Student: The starting design is a nanobody against an ATPase from a Bacteroidota bacterium, with both chains numbered sequentially.

Target sequence: MKAKAKRIIITGPESTGKSTLSKQLANYYQTIYLPEYARTYIENLNRHYNYNDLVKIAKMQIKLEKEFYEKANIFLFIDTGLIITKIWFQEVYNKYPAWLDEAIGDSLPEFYLMCNFDLPWKNDHVRENGSNERRKYLMNRYIQEIESYKVKYYNISGQGKKRLQKAIKYIDNHRKLIIND

Starting nanobody: DVQLVESGGGSVQAGGSLRLSCAASGKTLSLIAMGWFRQAPGKEREGVAAGRLLTGTTYYADSVKGRFTVSLDNAENTVYLQMNSLKPEDTALYYCAAEPGSFGSGLSRRFYAYWGQGTQVTVSS

How does it sit?

Tutor: All three CDR loops touch the target. CDR1 lies against target Glu91, Arg134 and Tyr137. In CDR2, Arg52 forms a salt bridge with target Glu14, while Leu54 rests on target Phe117, Arg134 and Arg135. CDR3 sets Phe103 among target Ala38, Arg39, Ile42 and Trp88 and reaches the loop around target His48. Framework Asn74 and Asn77 also hydrogen-bond to target Arg134. Every structure and outcome here is computed by a prediction model, with no binding measured.

Student: The first round is Thr28Asp, in CDR1. How does it fare?

Tutor: It is predicted to be strongly deleterious, leaving no reliable pose, so the starting design remains the running best. Thr28 hydrogen-bonds to target Arg134 through its backbone, which aspartate could also do, so that contact doesn't explain the result.

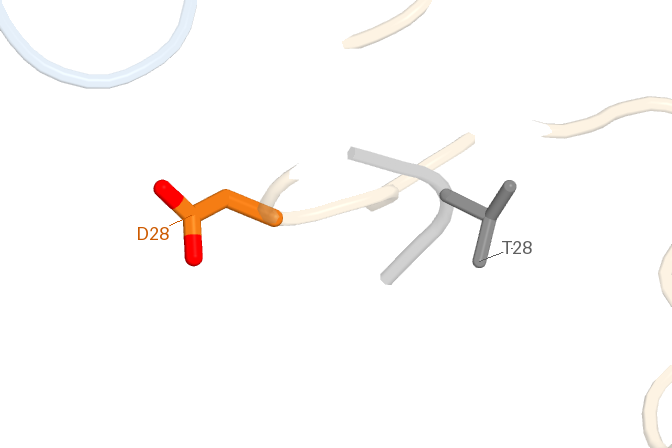
Thr28Asp on the earlier design's pose, with the old side chain gray, the new one orange, and no target residue (blue in these close-ups) near enough to draw. The close-ups each come from a single predicted structure, whose polar contacts are dashed; the text follows the consensus of the predictions, so the two can differ.

Student: What about Ser102Pro, in CDR3?

Tutor: This replacement is predicted to be beneficial and enters the running best. Serine only grazes target Glu14 and Trp88, whereas proline packs against Trp88. Its nonpolar ring probably suits the aromatic surface, and it may also steady the loop.

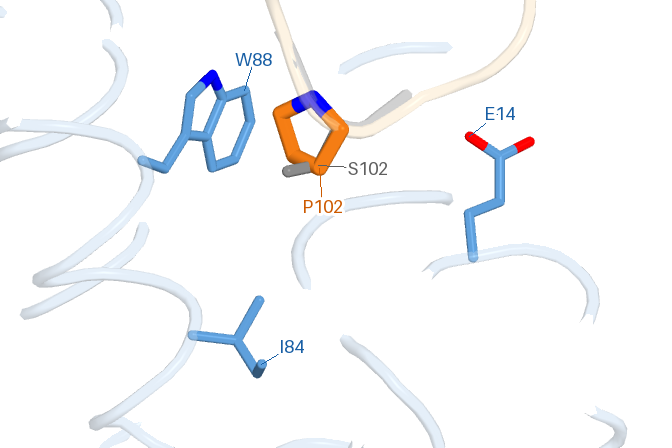
Ser102Pro with target Glu14, Ile84 and Trp88.

Student: And Gly104Arg, in the same loop?

Tutor: The prediction is deleterious, so glycine stays. Gly104 has no lasting target contact. Arginine reaches target Glu43, but binder Arg110 loses its hydrogen bond to that residue's backbone, and Phe103 leaves target Glu36. The long side chain seems to disturb its neighbours.

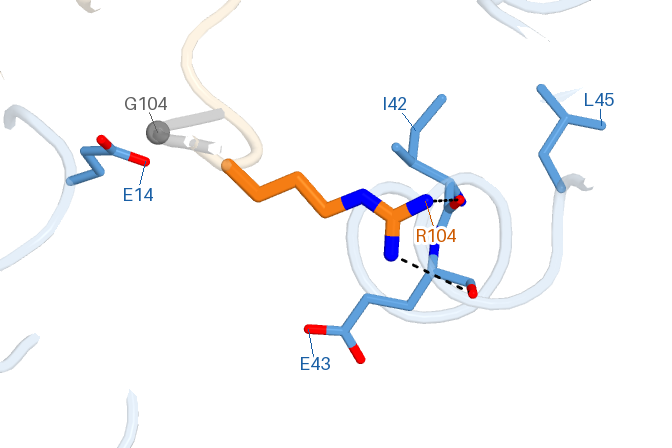
Gly104Arg with target Glu14, Ile42, Glu43 and Leu45.

Student: What does Gly101Met + Arg110Lys + Phe111Met do in CDR3?

Tutor: The set is predicted to be neutral and isn't kept. Met101 trades glycine's backbone hydrogen bond to target Tyr49 for packing on target Ile87, Trp88, Glu91, Leu138 and Tyr142. Lys110 preserves arginine's bonds to the target backbone at Glu43 and Leu45, and Met111 touches target Ile42 as phenylalanine does. Binder Leu29 and Glu99 lose hydrogen bonds, however, so gains and losses may cancel.

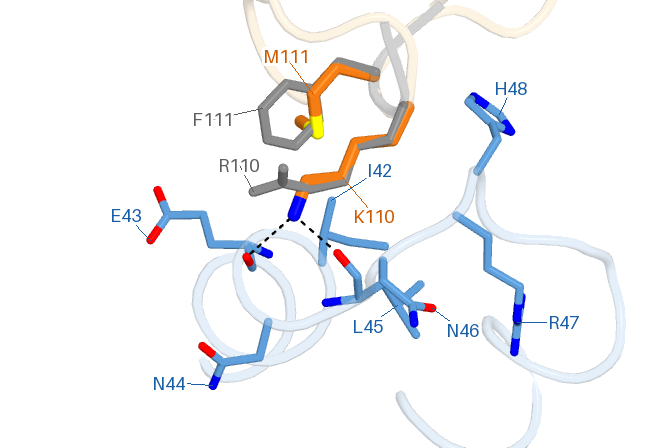
Arg110Lys and Phe111Met with target residues Ile42 through His48.

Student: How about Ser30Ala + Gly104Arg + Phe111Leu?

Tutor: That combination is predicted to be deleterious and is dropped. Ala30 still packs on target Glu91, but Leu111 gives up target Ile42. Arg104 now contacts target Ile42 and Glu14, while Phe103 loses target Arg39 and Arg110 again loses Glu43. Since Gly104Arg is unfavorable alone, it is the likeliest cause.

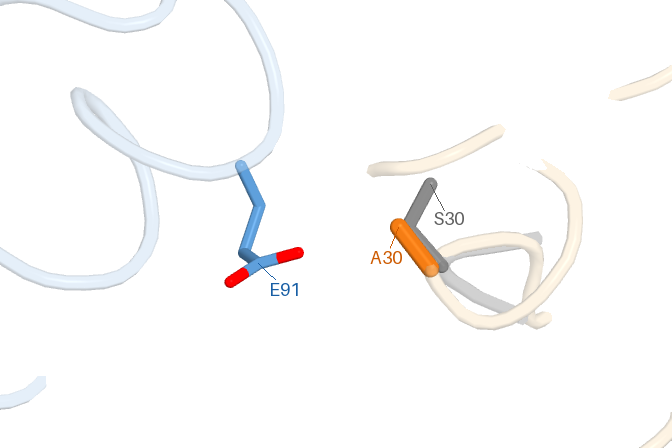
Ser30Ala with target Glu91.

Student: What happens with Leu31Met, in CDR1?

Tutor: It comes out neutral in the prediction, and leucine stays. Met31 makes a backbone hydrogen bond to target Arg134, which Leu31 only skims in the running best, but binder Arg52 loses its salt bridge to target Glu14.

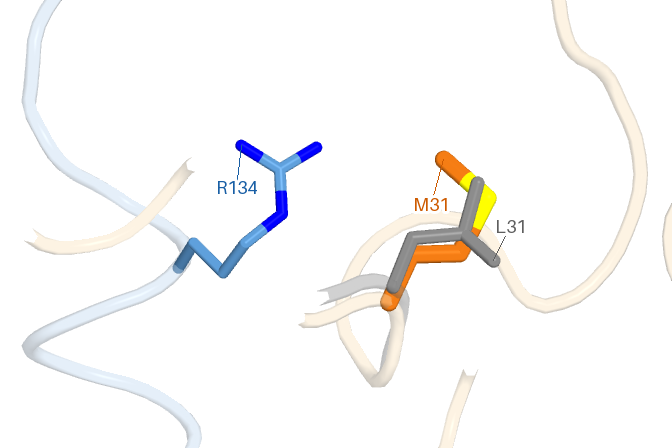
Leu31Met with target Arg134.

Student: And Gly56Arg, in CDR2?

Tutor: Again the predicted effect is neutral, so it isn't adopted. Glycine brushes target Trp121, Asn123 and Val126, arginine merely brushes Glu128 and Ser131, and binder Leu72 slips off Val126. The position appears to lie at the rim, with room for a long side chain but little to grip.

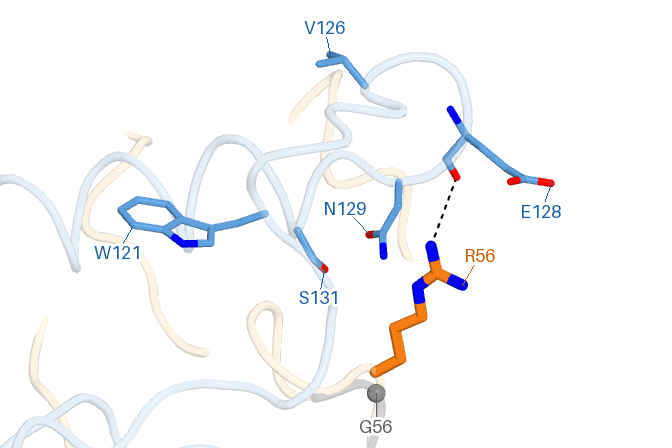
Gly56Arg with target Trp121, Val126, Glu128, Asn129 and Ser131.

Student: What of Lys27Thr + Phe103Leu + Tyr112Asn?

Tutor: These are predicted to be highly deleterious, with no dependable pose, and are discarded. Lys27 hydrogen-bonds to target Asn94 and the backbone of Glu91, a reach threonine probably lacks. Leucine offers less surface than Phe103 to the pocket by target Ile42 and Trp88, while Tyr112 hardly meets target His48. The first two are plausible causes, but neither is isolated.

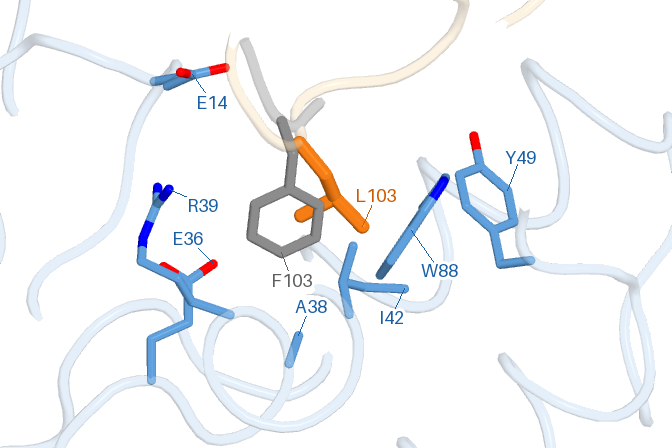
Phe103Leu on the earlier design's pose, with target residues including Ala38, Arg39, Ile42 and Trp88.

Student: Next comes Leu53Thr + Leu54Gly + Pro102Gly.

Tutor: A large deleterious effect is predicted, without a trustworthy pose, so the running best stands. Leu53 packs on target Arg134, Leu54 on Phe117, Arg134, Arg135 and Leu138, and Pro102 on Trp88. Each replacement removes nonpolar surface, and the glycines may also loosen their loops.

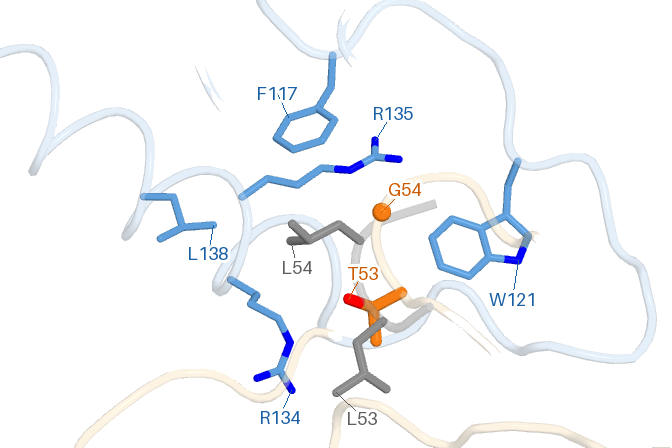
Leu54Gly and Leu53Thr on the earlier design's pose, with target Phe117, Trp121, Arg134, Arg135 and Leu138.

Student: How does Pro102Asp + Phe103Leu + Arg110His turn out?

Tutor: It is predicted to be markedly deleterious and is set aside. Asp102 leaves target Trp88 for Pro13 and Glu14, placing one acid near another. Leu103 keeps most of the pocket but loses target Glu36. His110 bonds to the backbone of target Leu45 but no longer Glu43, and binder Glu99 and Ala113 lose interactions with target His48. The cost may be spread across CDR3.

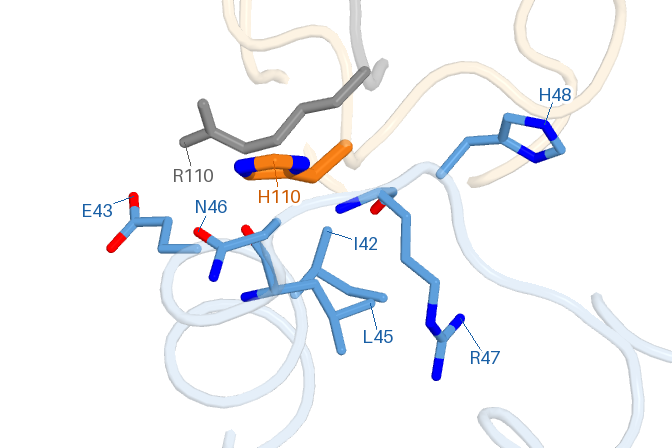
Arg110His with target Ile42, Glu43, Leu45, Asn46, Arg47 and His48.

Student: And Leu29Ser + Leu53Arg + Leu54Gly?

Tutor: The prediction is severely deleterious, with no credible pose, so all three leucines stay. Serine shrinks the side chain lying on target Glu133 and Tyr137, Arg53 would put a positive charge beside target Arg134, and Gly54 removes the packing around target Phe117. Both variants containing Leu54Gly lose the pose, though both also change Leu53.

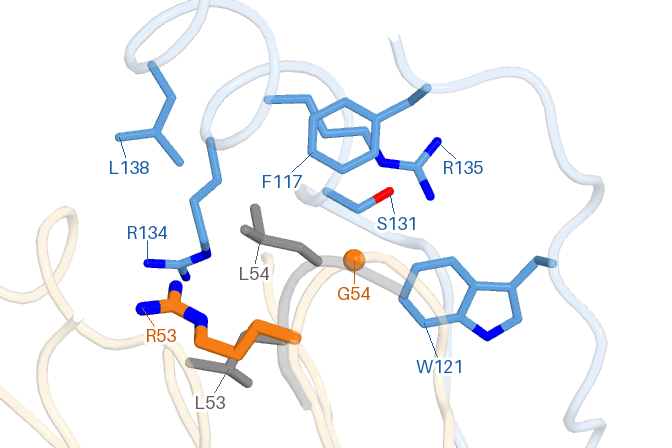
Leu54Gly and Leu53Arg on the earlier design's pose, with target residues including Phe117, Arg134, Arg135 and Leu138.

Student: What about Leu54Trp + Gly56Ala + Gly104Gln?

Tutor: This set is predicted to be strongly deleterious and isn't carried forward. Trp54 still touches target Arg134, Arg135 and Leu138, but loses Phe117 and the backbone hydrogen bond to Arg135, perhaps because it is too bulky. Ala56 settles on target Asn123. Gln104 packs on target Ile42 and Tyr49, and once more a side chain at 104 accompanies the loss of Arg110's bond to target Glu43.

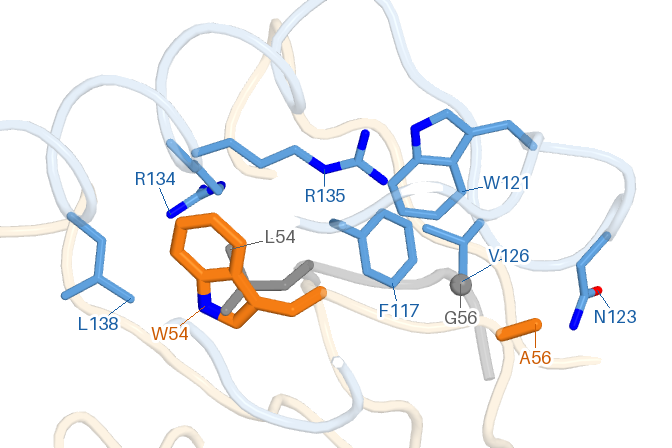
Leu54Trp and Gly56Ala with target residues including Phe117, Asn123, Arg134, Arg135 and Leu138.

Student: What does Glu99Pro do, at the start of CDR3?

Tutor: It is predicted to be very deleterious, and no convincing pose emerges, so glutamate stays. Glu99 packs against and hydrogen-bonds to target His48 and Tyr49. Proline's side chain cannot make those bonds, and its ring may also distort the base of the loop.

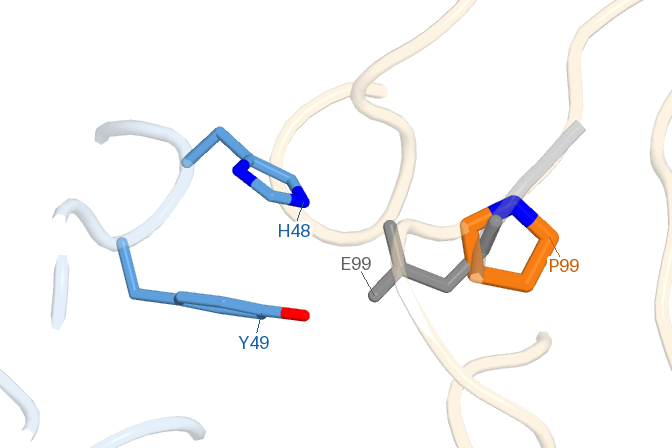
Glu99Pro on the earlier design's pose, with target His48 and Tyr49.

Student: And Phe111Thr?

Tutor: This one is predicted to be neutral and isn't retained. Threonine gives up the packing on target Ile42 and only grazes His48, suggesting that the ring is dispensable. Binder Arg110 also loses its bond to target Glu43, so that loss alone probably doesn't explain the results at position 104.

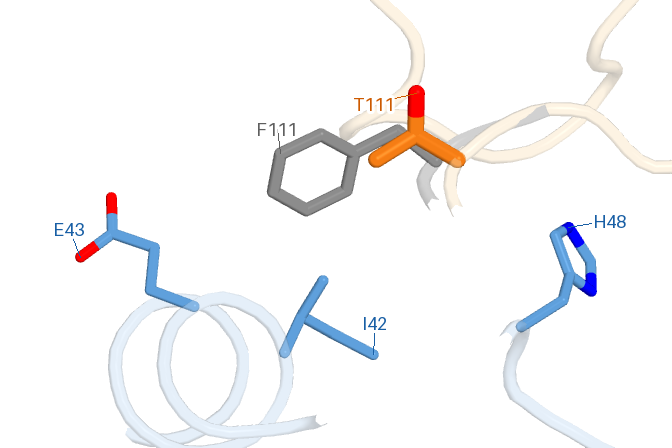
Phe111Thr with target Ile42, Glu43 and His48.

Student: How does Gly101Met + Arg110Lys + Ala113Gly fare?

Tutor: The trio is predicted to be beneficial and joins Pro102 in the running best. Met101 exchanges the bond to target Tyr49 for packing on Trp88, and Lys110 keeps the backbone bonds to target Glu43 and Leu45. Where Ala113 packs on target His48, Gly113 hydrogen-bonds to it through the backbone. The earlier neutral set shares the first two replacements, so Gly113, keeping Phe111, or both may make the difference.

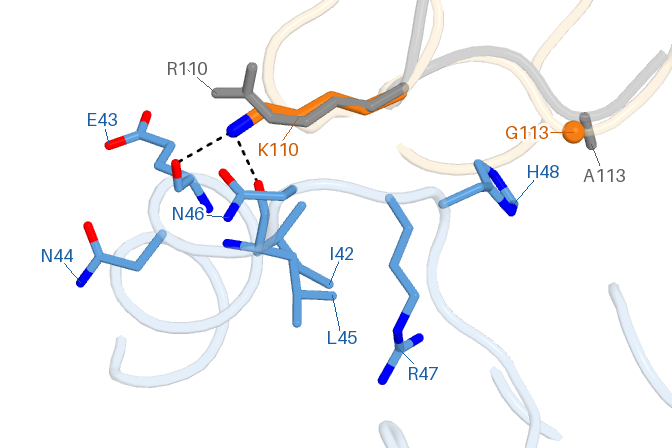
Arg110Lys and Ala113Gly with target residues Ile42 through His48.

Student: What about Ser30Phe, in CDR1?

Tutor: A neutral effect is predicted, so serine remains. Phenylalanine keeps the contact with target Glu91 and adds Ile87, Tyr137 and Leu138, while Phe103 loses target Glu36. Touching more of the target doesn't necessarily improve the prediction.

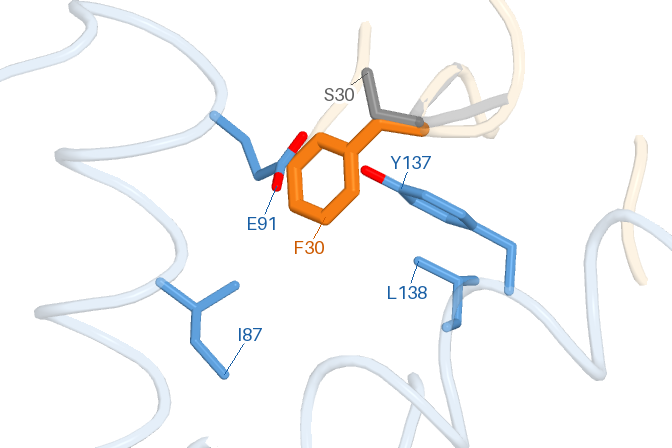
Ser30Phe with target Ile87, Glu91, Tyr137 and Leu138.

Student: And Ser105Gly, in CDR3?

Tutor: It is predicted to be beneficial and becomes part of the running best. Neither residue holds a contact with the target, so the effect is presumably indirect. Binder Pro102 gains packing on target Ile84 and Phe111 on Glu43, although Leu54 loses Glu14. Glycine may allow a bend that seats the loop better.

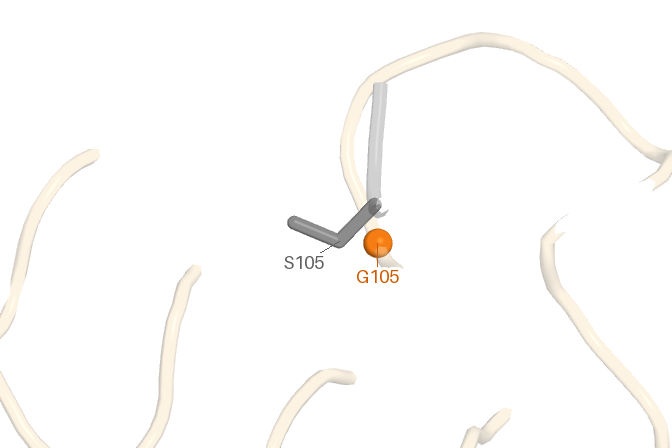
Ser105Gly, with no target residue near enough to draw.

Student: What happens with Pro100Tyr, in the same loop?

Tutor: It is predicted to be neutral, and proline is kept. Both residues pack on target Val92. Binder Ser30 gains a hydrogen bond to target Glu91, but Glu99 loses one to Tyr49 and Lys110 leaves Asn46, so the shifts may balance.

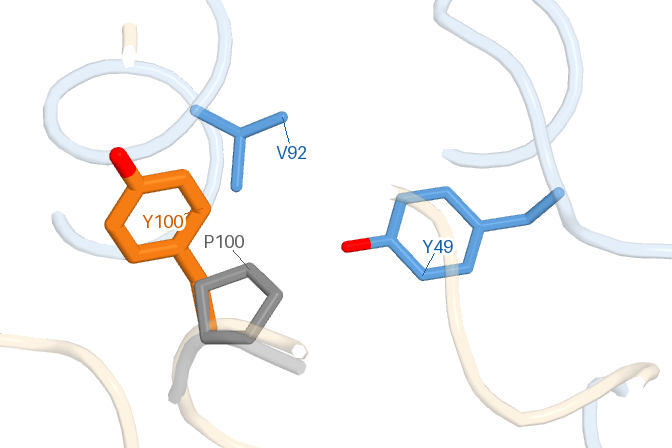
Pro100Tyr with target Tyr49 and Val92.

Student: Which design is best overall?

Tutor: The one carrying Gly101Met + Ser102Pro + Ser105Gly + Arg110Lys + Ala113Gly, all in CDR3. It is predicted to be far better than the start, with a confidently modelled interface.

Final nanobody: DVQLVESGGGSVQAGGSLRLSCAASGKTLSLIAMGWFRQAPGKEREGVAAGRLLTGTTYYADSVKGRFTVSLDNAENTVYLQMNSLKPEDTALYYCAAEPMPFGGGLSRKFYGYWGQGTQVTVSS

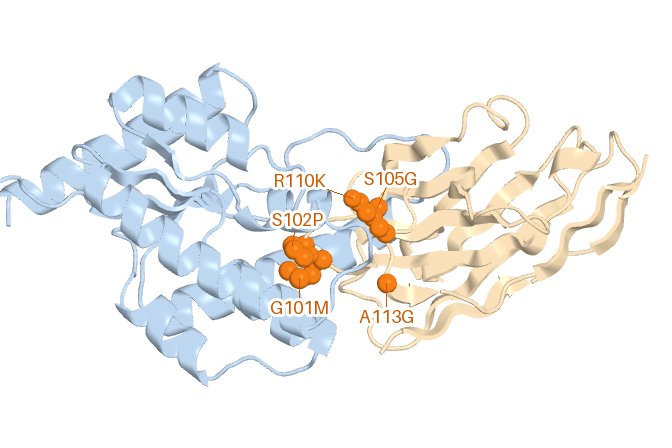
The final complex, with the target pale blue, the binder pale orange, and side chains that differ from the start as orange spheres.

Student: So what does this target want from a binder?

Tutor: The predictions favor nonpolar side chains around target Trp88. In the final model, binder Met101 covers it along with Ile87, Leu138 and Tyr142, Pro102 meets it and Ile84, and Phe103 fills the pocket toward Ile42. They also favor leucines at 53 and 54 against target Arg134, with Leu54 reaching Phe117, although the evidence for these and Phe103 comes from combined replacements.

Around that core, the favored polar partners are Glu99 for target His48 and Tyr49, Lys27 for Glu91 and Asn94, and lysine or arginine at 110 for the backbone at Glu43 and Leu45. Target Arg134 takes hydrogen bonds from the CDR1 backbone and framework asparagines. Glycine is preferred at binder positions 104 and 105, and suits 113.

The predictions argue against aspartate at 28, proline at 99, long side chains at 104, and probably glycine or tryptophan at 54. Positions 30, 31, 56, 100 and 111 tolerate the single replacements tried, without predicted gain.